The target is an AIG2-like family protein from Peptoniphilus, possibly a single domain of it: MKKYIAYGSNINVEWMKETCPGSELLGSGYILNAKLLFRGKGYLNLVLGPGYGKVPVSIWNISEENERALDNYEEYPSYYVKKNILVLGDKGIEEGMVYVMTDEFKDIKKAPEDFYVKRVLDGFEQMSYDKKPVEDALEEICK

The starting design is a 92-residue minibinder: QKFLTDEEIEKIMNDPELSEALRKAFEEYKDDIDELVEAVKKVLKKKKLSEEQLKGLVEEVKKVLKKALKNDIEIDQVIIAIKALVEIYMKA

A model of the two together, with the target as the first chain:
């Protein structure tokens, strides 16, 4: 089992459990010095930088089978790659794996489809997360 | 709860002096966890924490540093995590 950090559609519990049967939601947290952007094929990317804000995240416990399923849905390693990151959680600082876009896709601007935005925001609502990081990403891409 | 308010997060993101001190400690001692922990502890003593606060903080900082070295965590993430722990322990 390993910790997987979700900042986008996989915050949506019903969606995440469909992709990763047997996964366990461990808790919530923030990635600091971070923001969300819509890039690549119109999906969220996590971007780190000093002075950025905080991004709410869900912390999942996943099996190797779950990770293989996530790799398939994230199109690892051509669309997203894996990084280890620190999360400010309820029990202090935790470490987990996050998917971030490759260099090929991270700078391509494309607005998201409505179904994806709904899936993400439903997840944020379910978890009572502040939607501002997603709303700011929408404002940025739709200028 | 260990969550920080938006104001507290802004405070830690806008403290470049602490960030620079931590960066120097990490860059100089990254290959020796025991020396790194001592260097970071020396930096954190300047924060005028109580002995109880400092003891708890150093315990958590040791855990963060071990995770970071094992998992190749970016130094900026380590620095902001330590600064978050400082703020948490100062309000406790």
């Amino acid at each position: 089992m390993k910790k997987y950090i979700a900042y986008g559609s996989n915050i949506n519990v019903e969606w995440m459990k469909e992709t990763c049967p047997g996964s366990e939601l461990l808790g919530s947290g923030y990635i600091l010095n971070a923001k969300l952007l819509f890039r690549g094929k119109g999906y969220l990317n996590l971007v780190l930088g000093p002075g950025y804000g905080k991004v709410p995240v869900s912390i999942w416990n996943i099996s190797e089978e779950n990770e293989r399923a996530l790799d398939n849905y994230e199109e690892y390693p051509s669309y997203y790659v894996k990084k280890n990151i620190l999360v400010l959680g309820d029990k202090g600082i935790e470490e987990g794996m996050v998917y971030v876009m490759t260099d090929e896709f991270k700078d391509i601007k494309k607005a998201p489809e409505d179904f994806y935005v709904k899936r993400v925001l439903d997840g944020f609502e379910q978890m009572s997360y502040d939607k501002k990081p997603v709303e700011d990403a929408l404002e940025e891409i739709c200028k | 709860q260990k969550f920080l308010t938006d104001e507290e997060i802004e405070k830690i993101m806008n403290d470049p002096e602490l960030s620079e001190a931590l960066r120097k400690a990490f860059e100089e001692y990254k290959d020796d966890i025991d020396e790194l922990v001592e260097a970071v502890k020396k930096v954190l003593k300047k924060k005028k924490l109580s002995e109880e606060q400092l003891k708890g903080l150093v315990e958590e900082v040791k855990k963060v540093l071990k995770k970071a070295l094992k998992n190749d965590i970016e130094i900026d993430q380590v620095i902001i995590a330590i600064k978050a722990l400082v703020e948490i322990y100062m309000k406790a």

The site on the target is mostly strand, with nonpolar Leu32, Leu48, Leu86, Leu88 and Ile93 among polar Asn33, Lys54, Lys83, Asn84 and Glu95. The binder meets it through helices 1, 4 and 5 and nearby loops. Nothing here has been made or tested; all structures and outcomes are computed. Each round modifies the incumbent, the best design so far, and changed residues are always the binder's.

## Round 1

Asp6→Lys with Ala81→Tyr leaves the predicted interaction about the same. Helix 1 loses its salt bridge to target Lys54, while Tyr81 on helix 5 extends beyond target Ile93 to hydrogen-bond with the backbone of target Leu32 and Leu86. Loss and gain may cancel. Neither change is kept.

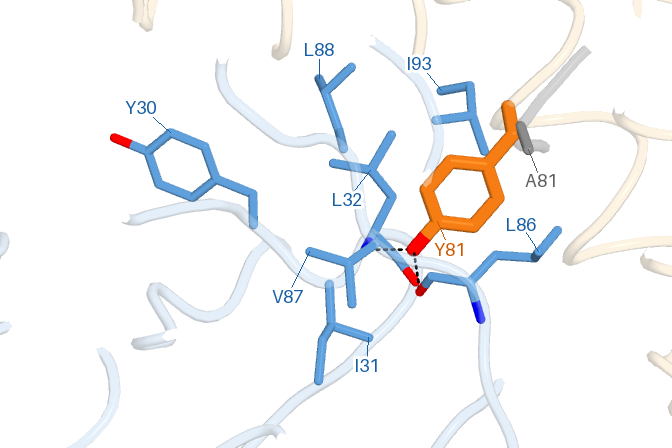
Ala81→Tyr near target Leu32, Leu86 and Ile93, with the old side chain gray, the new one orange and target residues blue. Each close-up shows one of several predicted models, with close polar atoms joined by dashes; a bond that most other predictions lack is treated as absent in the text.

## Round 2

Next to the incumbent, the Leu4→Arg variant is predicted to bind about equally well. Both side chains touch target Leu88 from the N-terminal loop, arginine presumably through its aliphatic stem. Leu4 stays.

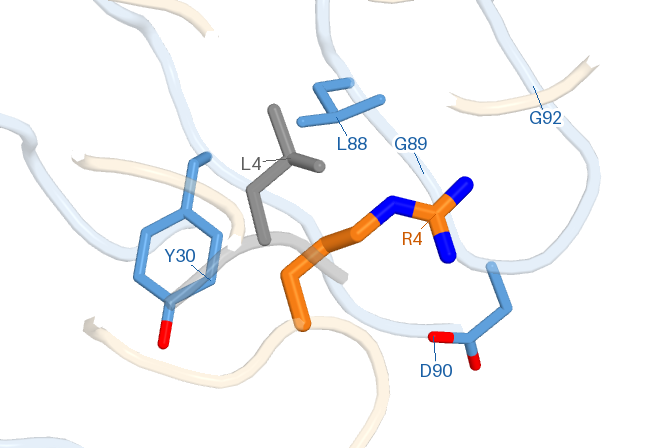
Leu4→Arg beside target Leu88 and Asp90.

## Round 3

Were the binder to take on Met13→Leu and Asp76→Ile, predicted binding would improve. Leu13 on helix 1 keeps methionine's contacts with target Asn33 and Gly53, though not Gly51. On helix 5, Asp76 makes no lasting contact, whereas Ile76 lies against target Asn33, Leu48, Gly49 and Pro50. Covering that largely nonpolar patch plausibly helps, although neither change is tried alone. This becomes the incumbent.

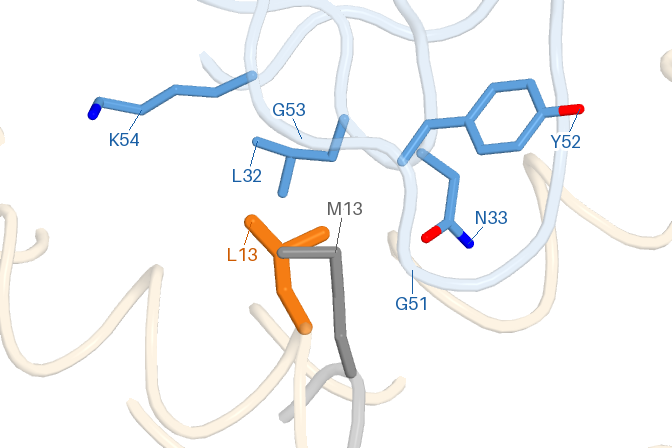
Met13→Leu beside target Asn33 and Gly53.

## Round 4

With Phe3→Glu and Leu13→Ser present, the binder's modelled hold loosens sharply. The binder repositions, and residue 3 leaves the target's Asp90–Gly92 loop for target Tyr30. Ser13 hydrogen-bonds to target Asn33 but gives up leucine's packing, probably a poor trade. Both are dropped.

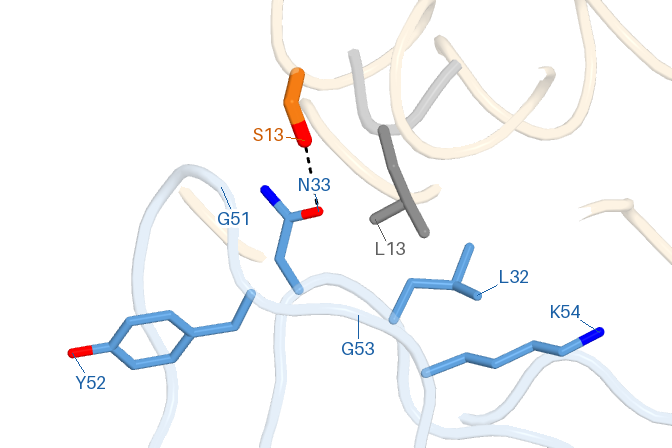
Leu13→Ser beside target Asn33 and Gly53.

## Round 5

The Phe3→Pro, Lys67→Thr and Ala81→Ser substitutions enhance predicted affinity. Pro3 only grazes the target loop that phenylalanine covers, while Thr67 on helix 4 and Ser81 keep their contacts with target Glu95 and Ile93, respectively. Binder Glu74 gains a salt bridge to target Lys83, which may contribute, but no single change can be credited. All three carry forward.

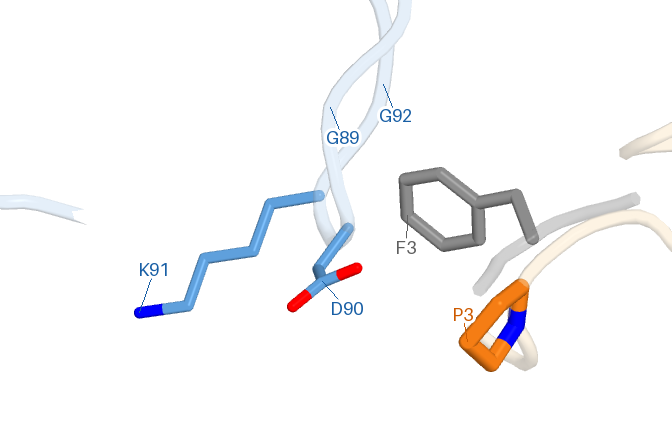
Phe3→Pro beside target Asp90, Lys91 and Gly92.

## Round 6

Together, Leu4→Thr, Ile80→Leu and Ser81→Lys greatly weaken the predicted interaction. No reliable bound arrangement emerges. In the incumbent, Leu4 only brushes target Leu88, while Ile80 rests on target Leu32 and Asn33 and Ser81 on target Ile93. The helix 5 changes are therefore the likelier suspects. None is kept.

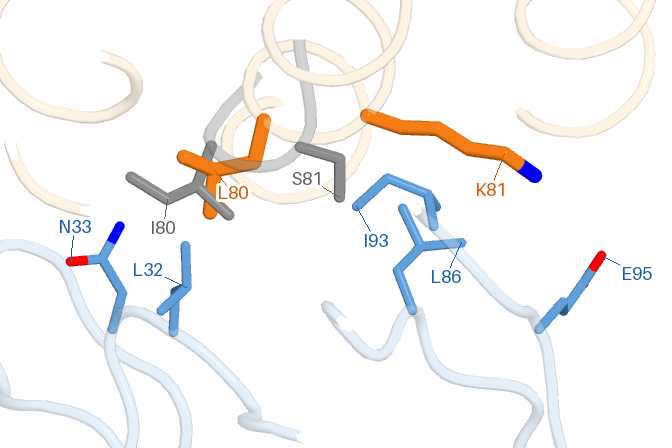
Ser81→Lys and Ile80→Leu near target Leu32, Asn33 and Ile93.

## Round 7

Against the incumbent, the Ile80→Met, Leu85→Phe variant is predicted to bind far worse. Its placement is uncertain, so the new contacts are unknown. Both residues stay hydrophobic, suggesting that shape matters where helix 5 meets target Leu32 and Ile93. The incumbent stands.

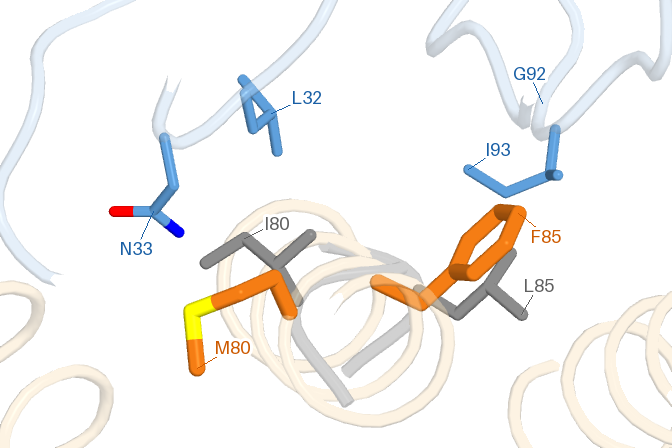
Ile80→Met and Leu85→Phe near target Leu32, Asn33 and Ile93.

## Round 8

Adopting Ile9→Asp, Asn71→Ala and Ala84→Val would bring a large loss of predicted binding. On helix 1, Asp9 trades packing against target Tyr30, Lys54 and Leu88 for a salt bridge to that lysine; binder Asp6 loses its own bridge and binder Leu13 its contacts. Ala71 keeps the backbone hydrogen bond to target Asn84, and Val84 adds target Leu32. The disruption of helix 1 looks the likeliest cause. All are discarded.

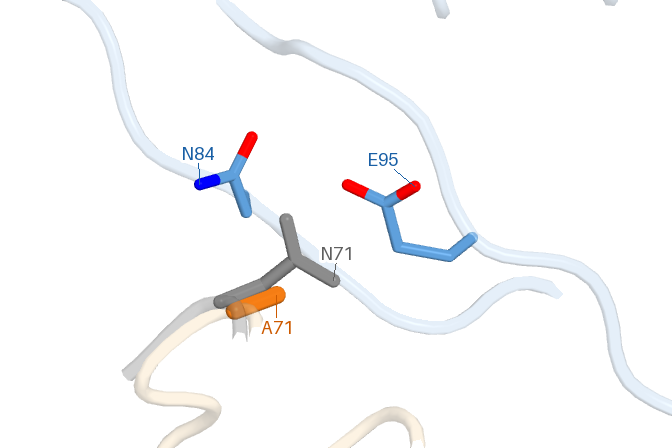
Asn71→Ala beside target Asn84 and Glu95.

## Round 9

Given Gln1→Phe, Ala84→Val and Leu85→Ile, the predicted hold loosens. Phe1 gains the target's Asp90–Gly92 loop and Val84 reaches target Ile93, but Ile85 nearly loses that same residue. Extra peripheral contact apparently cannot offset altered helix 5 packing. The incumbent remains.

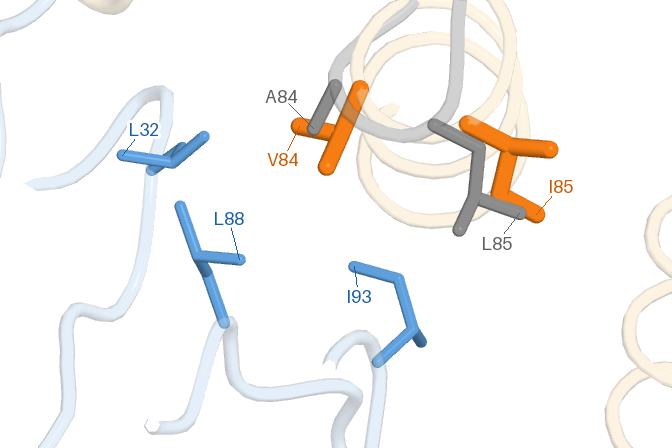
Ala84→Val and Leu85→Ile near target Leu88 and Ile93.

## Round 10

The Ile80→Val substitution is roughly neutral for predicted affinity. Valine is also β-branched and still meets target Leu32 and Asn33, so the extra carbon seems dispensable. Ile80 stays.

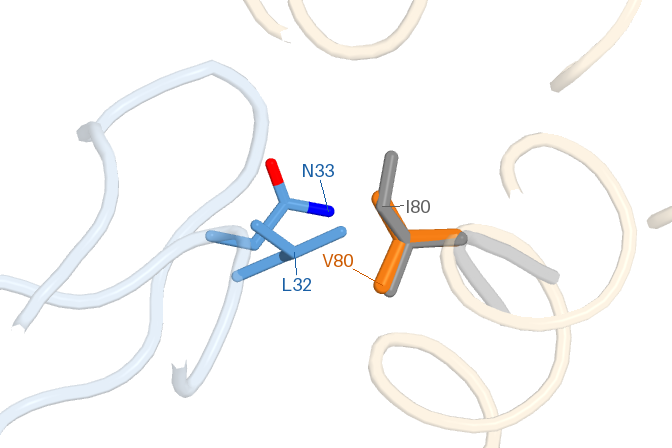
Ile80→Val against target Leu32 and Asn33.

## Round 11

Thr67→Asn with Asn71→Leu leaves the modelled interaction much as it is. Asn67 lets go of target Glu95. Leu71 still touches target Asn84 and Glu95, without the backbone hydrogen bond. This end of helix 4 appears tolerant, but neither change is kept.

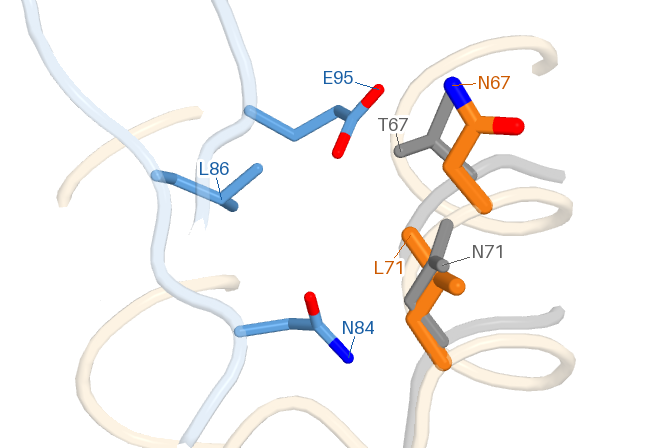
Asn71→Leu and Thr67→Asn near target Asn84 and Glu95.

## Round 12

Beside the incumbent, the Glu74→Gln, Gln77→Asp variant is expected to bind about as well. Loop residue 74 loses its salt bridge to target Lys83. On helix 5, Gln77 hydrogen-bonds to the backbone of target Leu32, whereas the shorter Asp77 bonds to that of target Leu86. The effects may offset each other, and both changes are set aside.

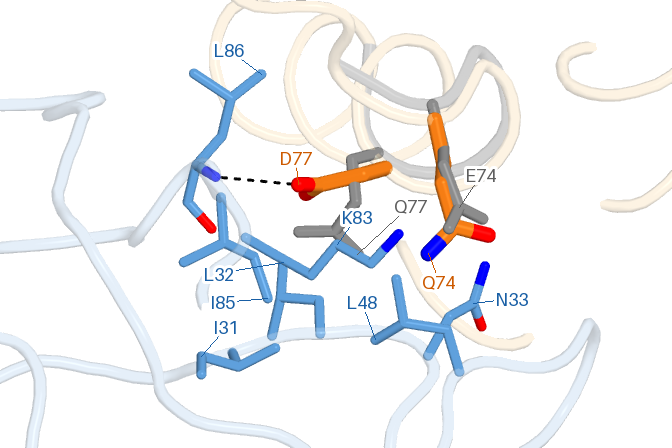
Gln77→Asp and Glu74→Gln near target Leu32, Lys83 and Leu86.

## Round 13

Were the binder to acquire Gln77→Arg and Ser81→Lys, predicted binding would fall steeply. No dependable complex results. Two long cations replace neutral residues facing target Leu48, Ile85 and Ile93, where burying charge is probably costly. Neither carries forward.

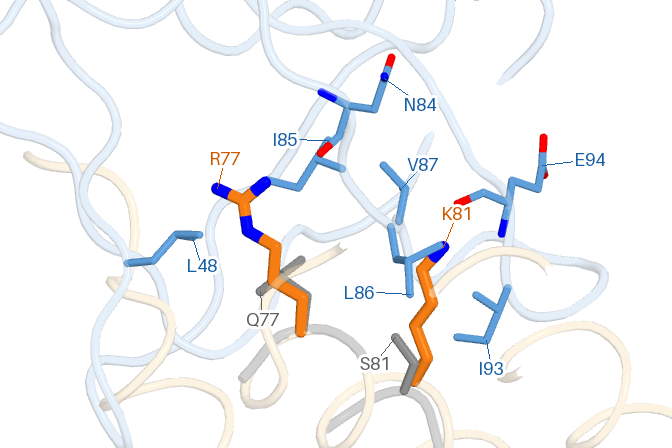
Gln77→Arg and Ser81→Lys, laid onto the earlier design's pose, near target Leu48, Leu86 and Ile93.

## Round 14

Once Leu4→Phe, Gln77→Lys and Ser81→Gln are present, the computed hold loosens greatly. Again the binder has no trustworthy placement. As with arginine, a positive charge at 77 may suit its nonpolar surroundings poorly, though the other changes cloud the inference. The incumbent stands.

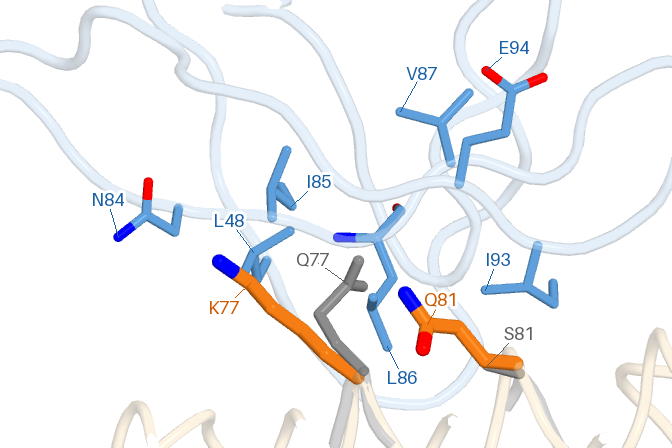
Gln77→Lys and Ser81→Gln, laid onto the earlier design's pose, near target Leu48, Leu86 and Ile93.

## Round 15

The Ile73→Leu and Ile80→Val substitutions reduce predicted affinity. Val80 alone is neutral, which points to position 73, in the loop before helix 5. Leucine still meets target Asn84 and Leu86, but binder Asn71 loses its backbone hydrogen bond, despite gaining a bond to target Glu95, and binder Glu74 loses its salt bridge. Isoleucine's branching may set the loop's shape. Both are dropped.

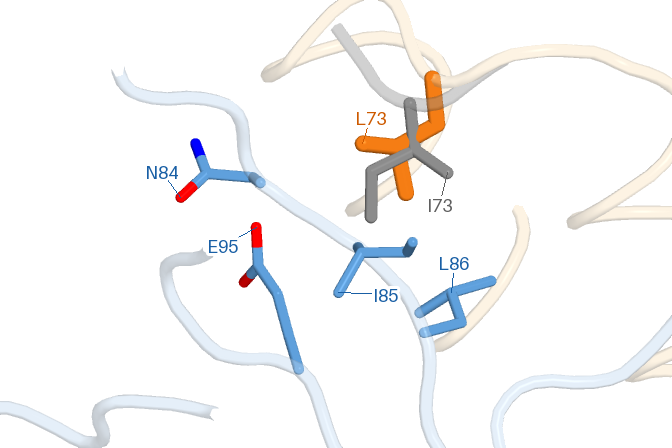
Ile73→Leu beside target Asn84 and Leu86.

## Round 16

Glu74→Val, Ile80→Tyr and Ser81→Gln together weaken the predicted interaction severely. Gln81 gains a hydrogen bond to the backbone of target Leu86, but the bridge to target Lys83 disappears. Tyr80 keeps isoleucine's partners while binder Leu13 and Ile76 both lose target Asn33, suggesting that the ring crowds them. None is kept.

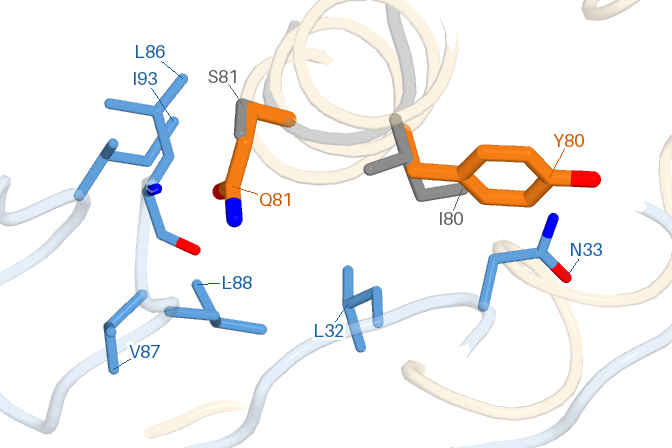
Ser81→Gln and Ile80→Tyr near target Leu32, Asn33 and Leu86.

## Round 17

Compared with the incumbent, the Gln77→Asn variant is predicted to bind better. The shorter amide moves its hydrogen bond from the backbone of target Leu32 to that of target Leu86, and rests against Leu86 instead of target Leu48 and Ile85. Asp77 makes the same switch in round 12; asparagine may profit by being uncharged, or by leaving binder Glu74 intact. This becomes the incumbent.

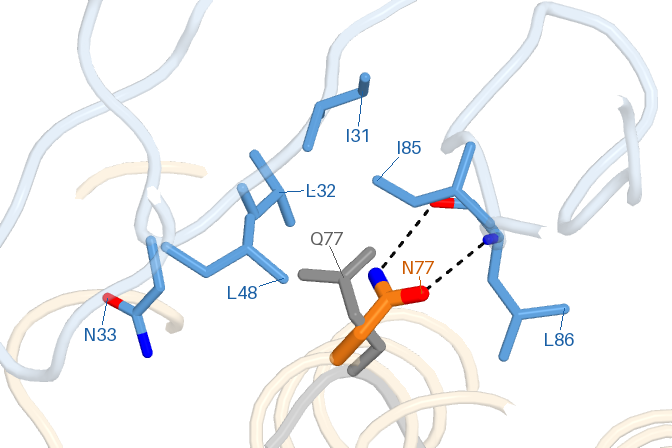
Gln77→Asn near target Leu32 and Leu86.

## Round 18

Taking on Pro16→Tyr, Asn71→Asp and Ile88→Leu would leave predicted binding essentially unchanged. Position 16 on helix 2 stays off the target, and position 88 on helix 5 only skims it. Asp71 keeps the backbone bond to target Asn84 and approaches the like-charged target Glu95 without evident net cost. The incumbent remains.

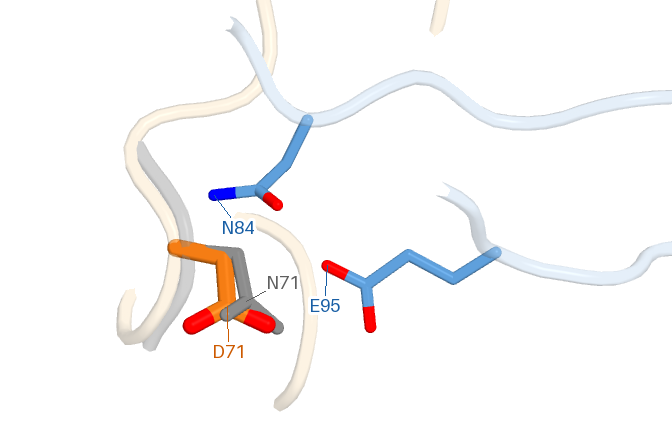
Asn71→Asp beside target Asn84 and Glu95.

## Round 19

With Ile9→Phe, Glu74→Arg and Asn77→Phe in place, the predicted hold loosens drastically. No credible complex is found. Phe9 may crowd target Tyr30 and Leu88, Arg74 could repel target Lys83, and Phe77 cannot make asparagine's side-chain hydrogen bond. The causes cannot be separated, and all are discarded.

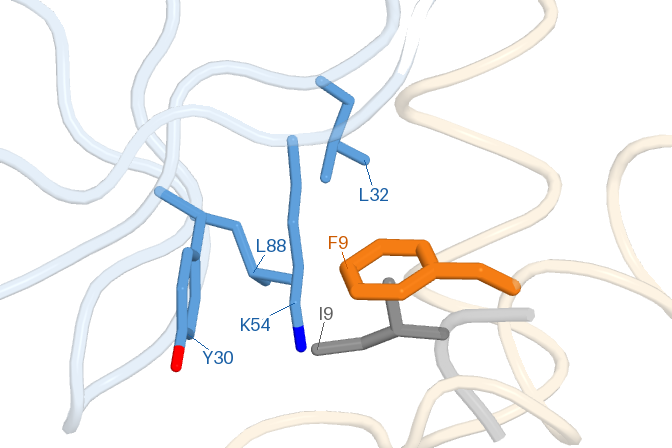
Ile9→Phe near target Tyr30, Lys54 and Leu88.

## The resulting design

The best design is the one from round 17: QKPLTDEEIEKILNDPELSEALRKAFEEYKDDIDELVEAVKKVLKKKKLSEEQLKGLVEEVKKVLKTALKNDIEIINVIISIKALVEIYMKA

It carries Phe3→Pro, Met13→Leu, Lys67→Thr, Asp76→Ile, Gln77→Asn and Ala81→Ser. Its modelled interface is confident, and it is predicted to bind far better than the start.

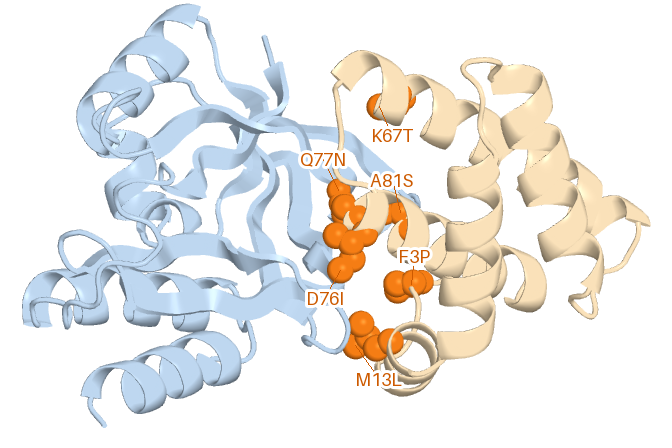
The final complex, with the target pale blue, the binder pale orange and side chains that differ from the start as orange spheres.

The predictions favor a helix 5 with compact hydrophobic side chains: binder Ile76 over target Leu48 and Pro50, isoleucine or valine at 80 against target Leu32 and Asn33, and binder Ala84 and Leu85 against target Leu88 and Ile93. Position 77 does best with a short neutral amide bonding to the backbone of target Leu86, the only gain isolated to one change. Serine suits 81, although tyrosine can fit.

Around that helix, the predictions favor binder Ile9, Leu13 and Ile73 for packing, with binder Asp6 and Glu74 facing target Lys54 and Lys83. Positions 4, 67 and 71 appear more forgiving. They disfavor polar replacements at 9 and 13, positive or aromatic residues at 77, larger or differently branched residues at 80 and 85, and lysine or glutamine at 81, though each of these warnings rests on changes made in combination.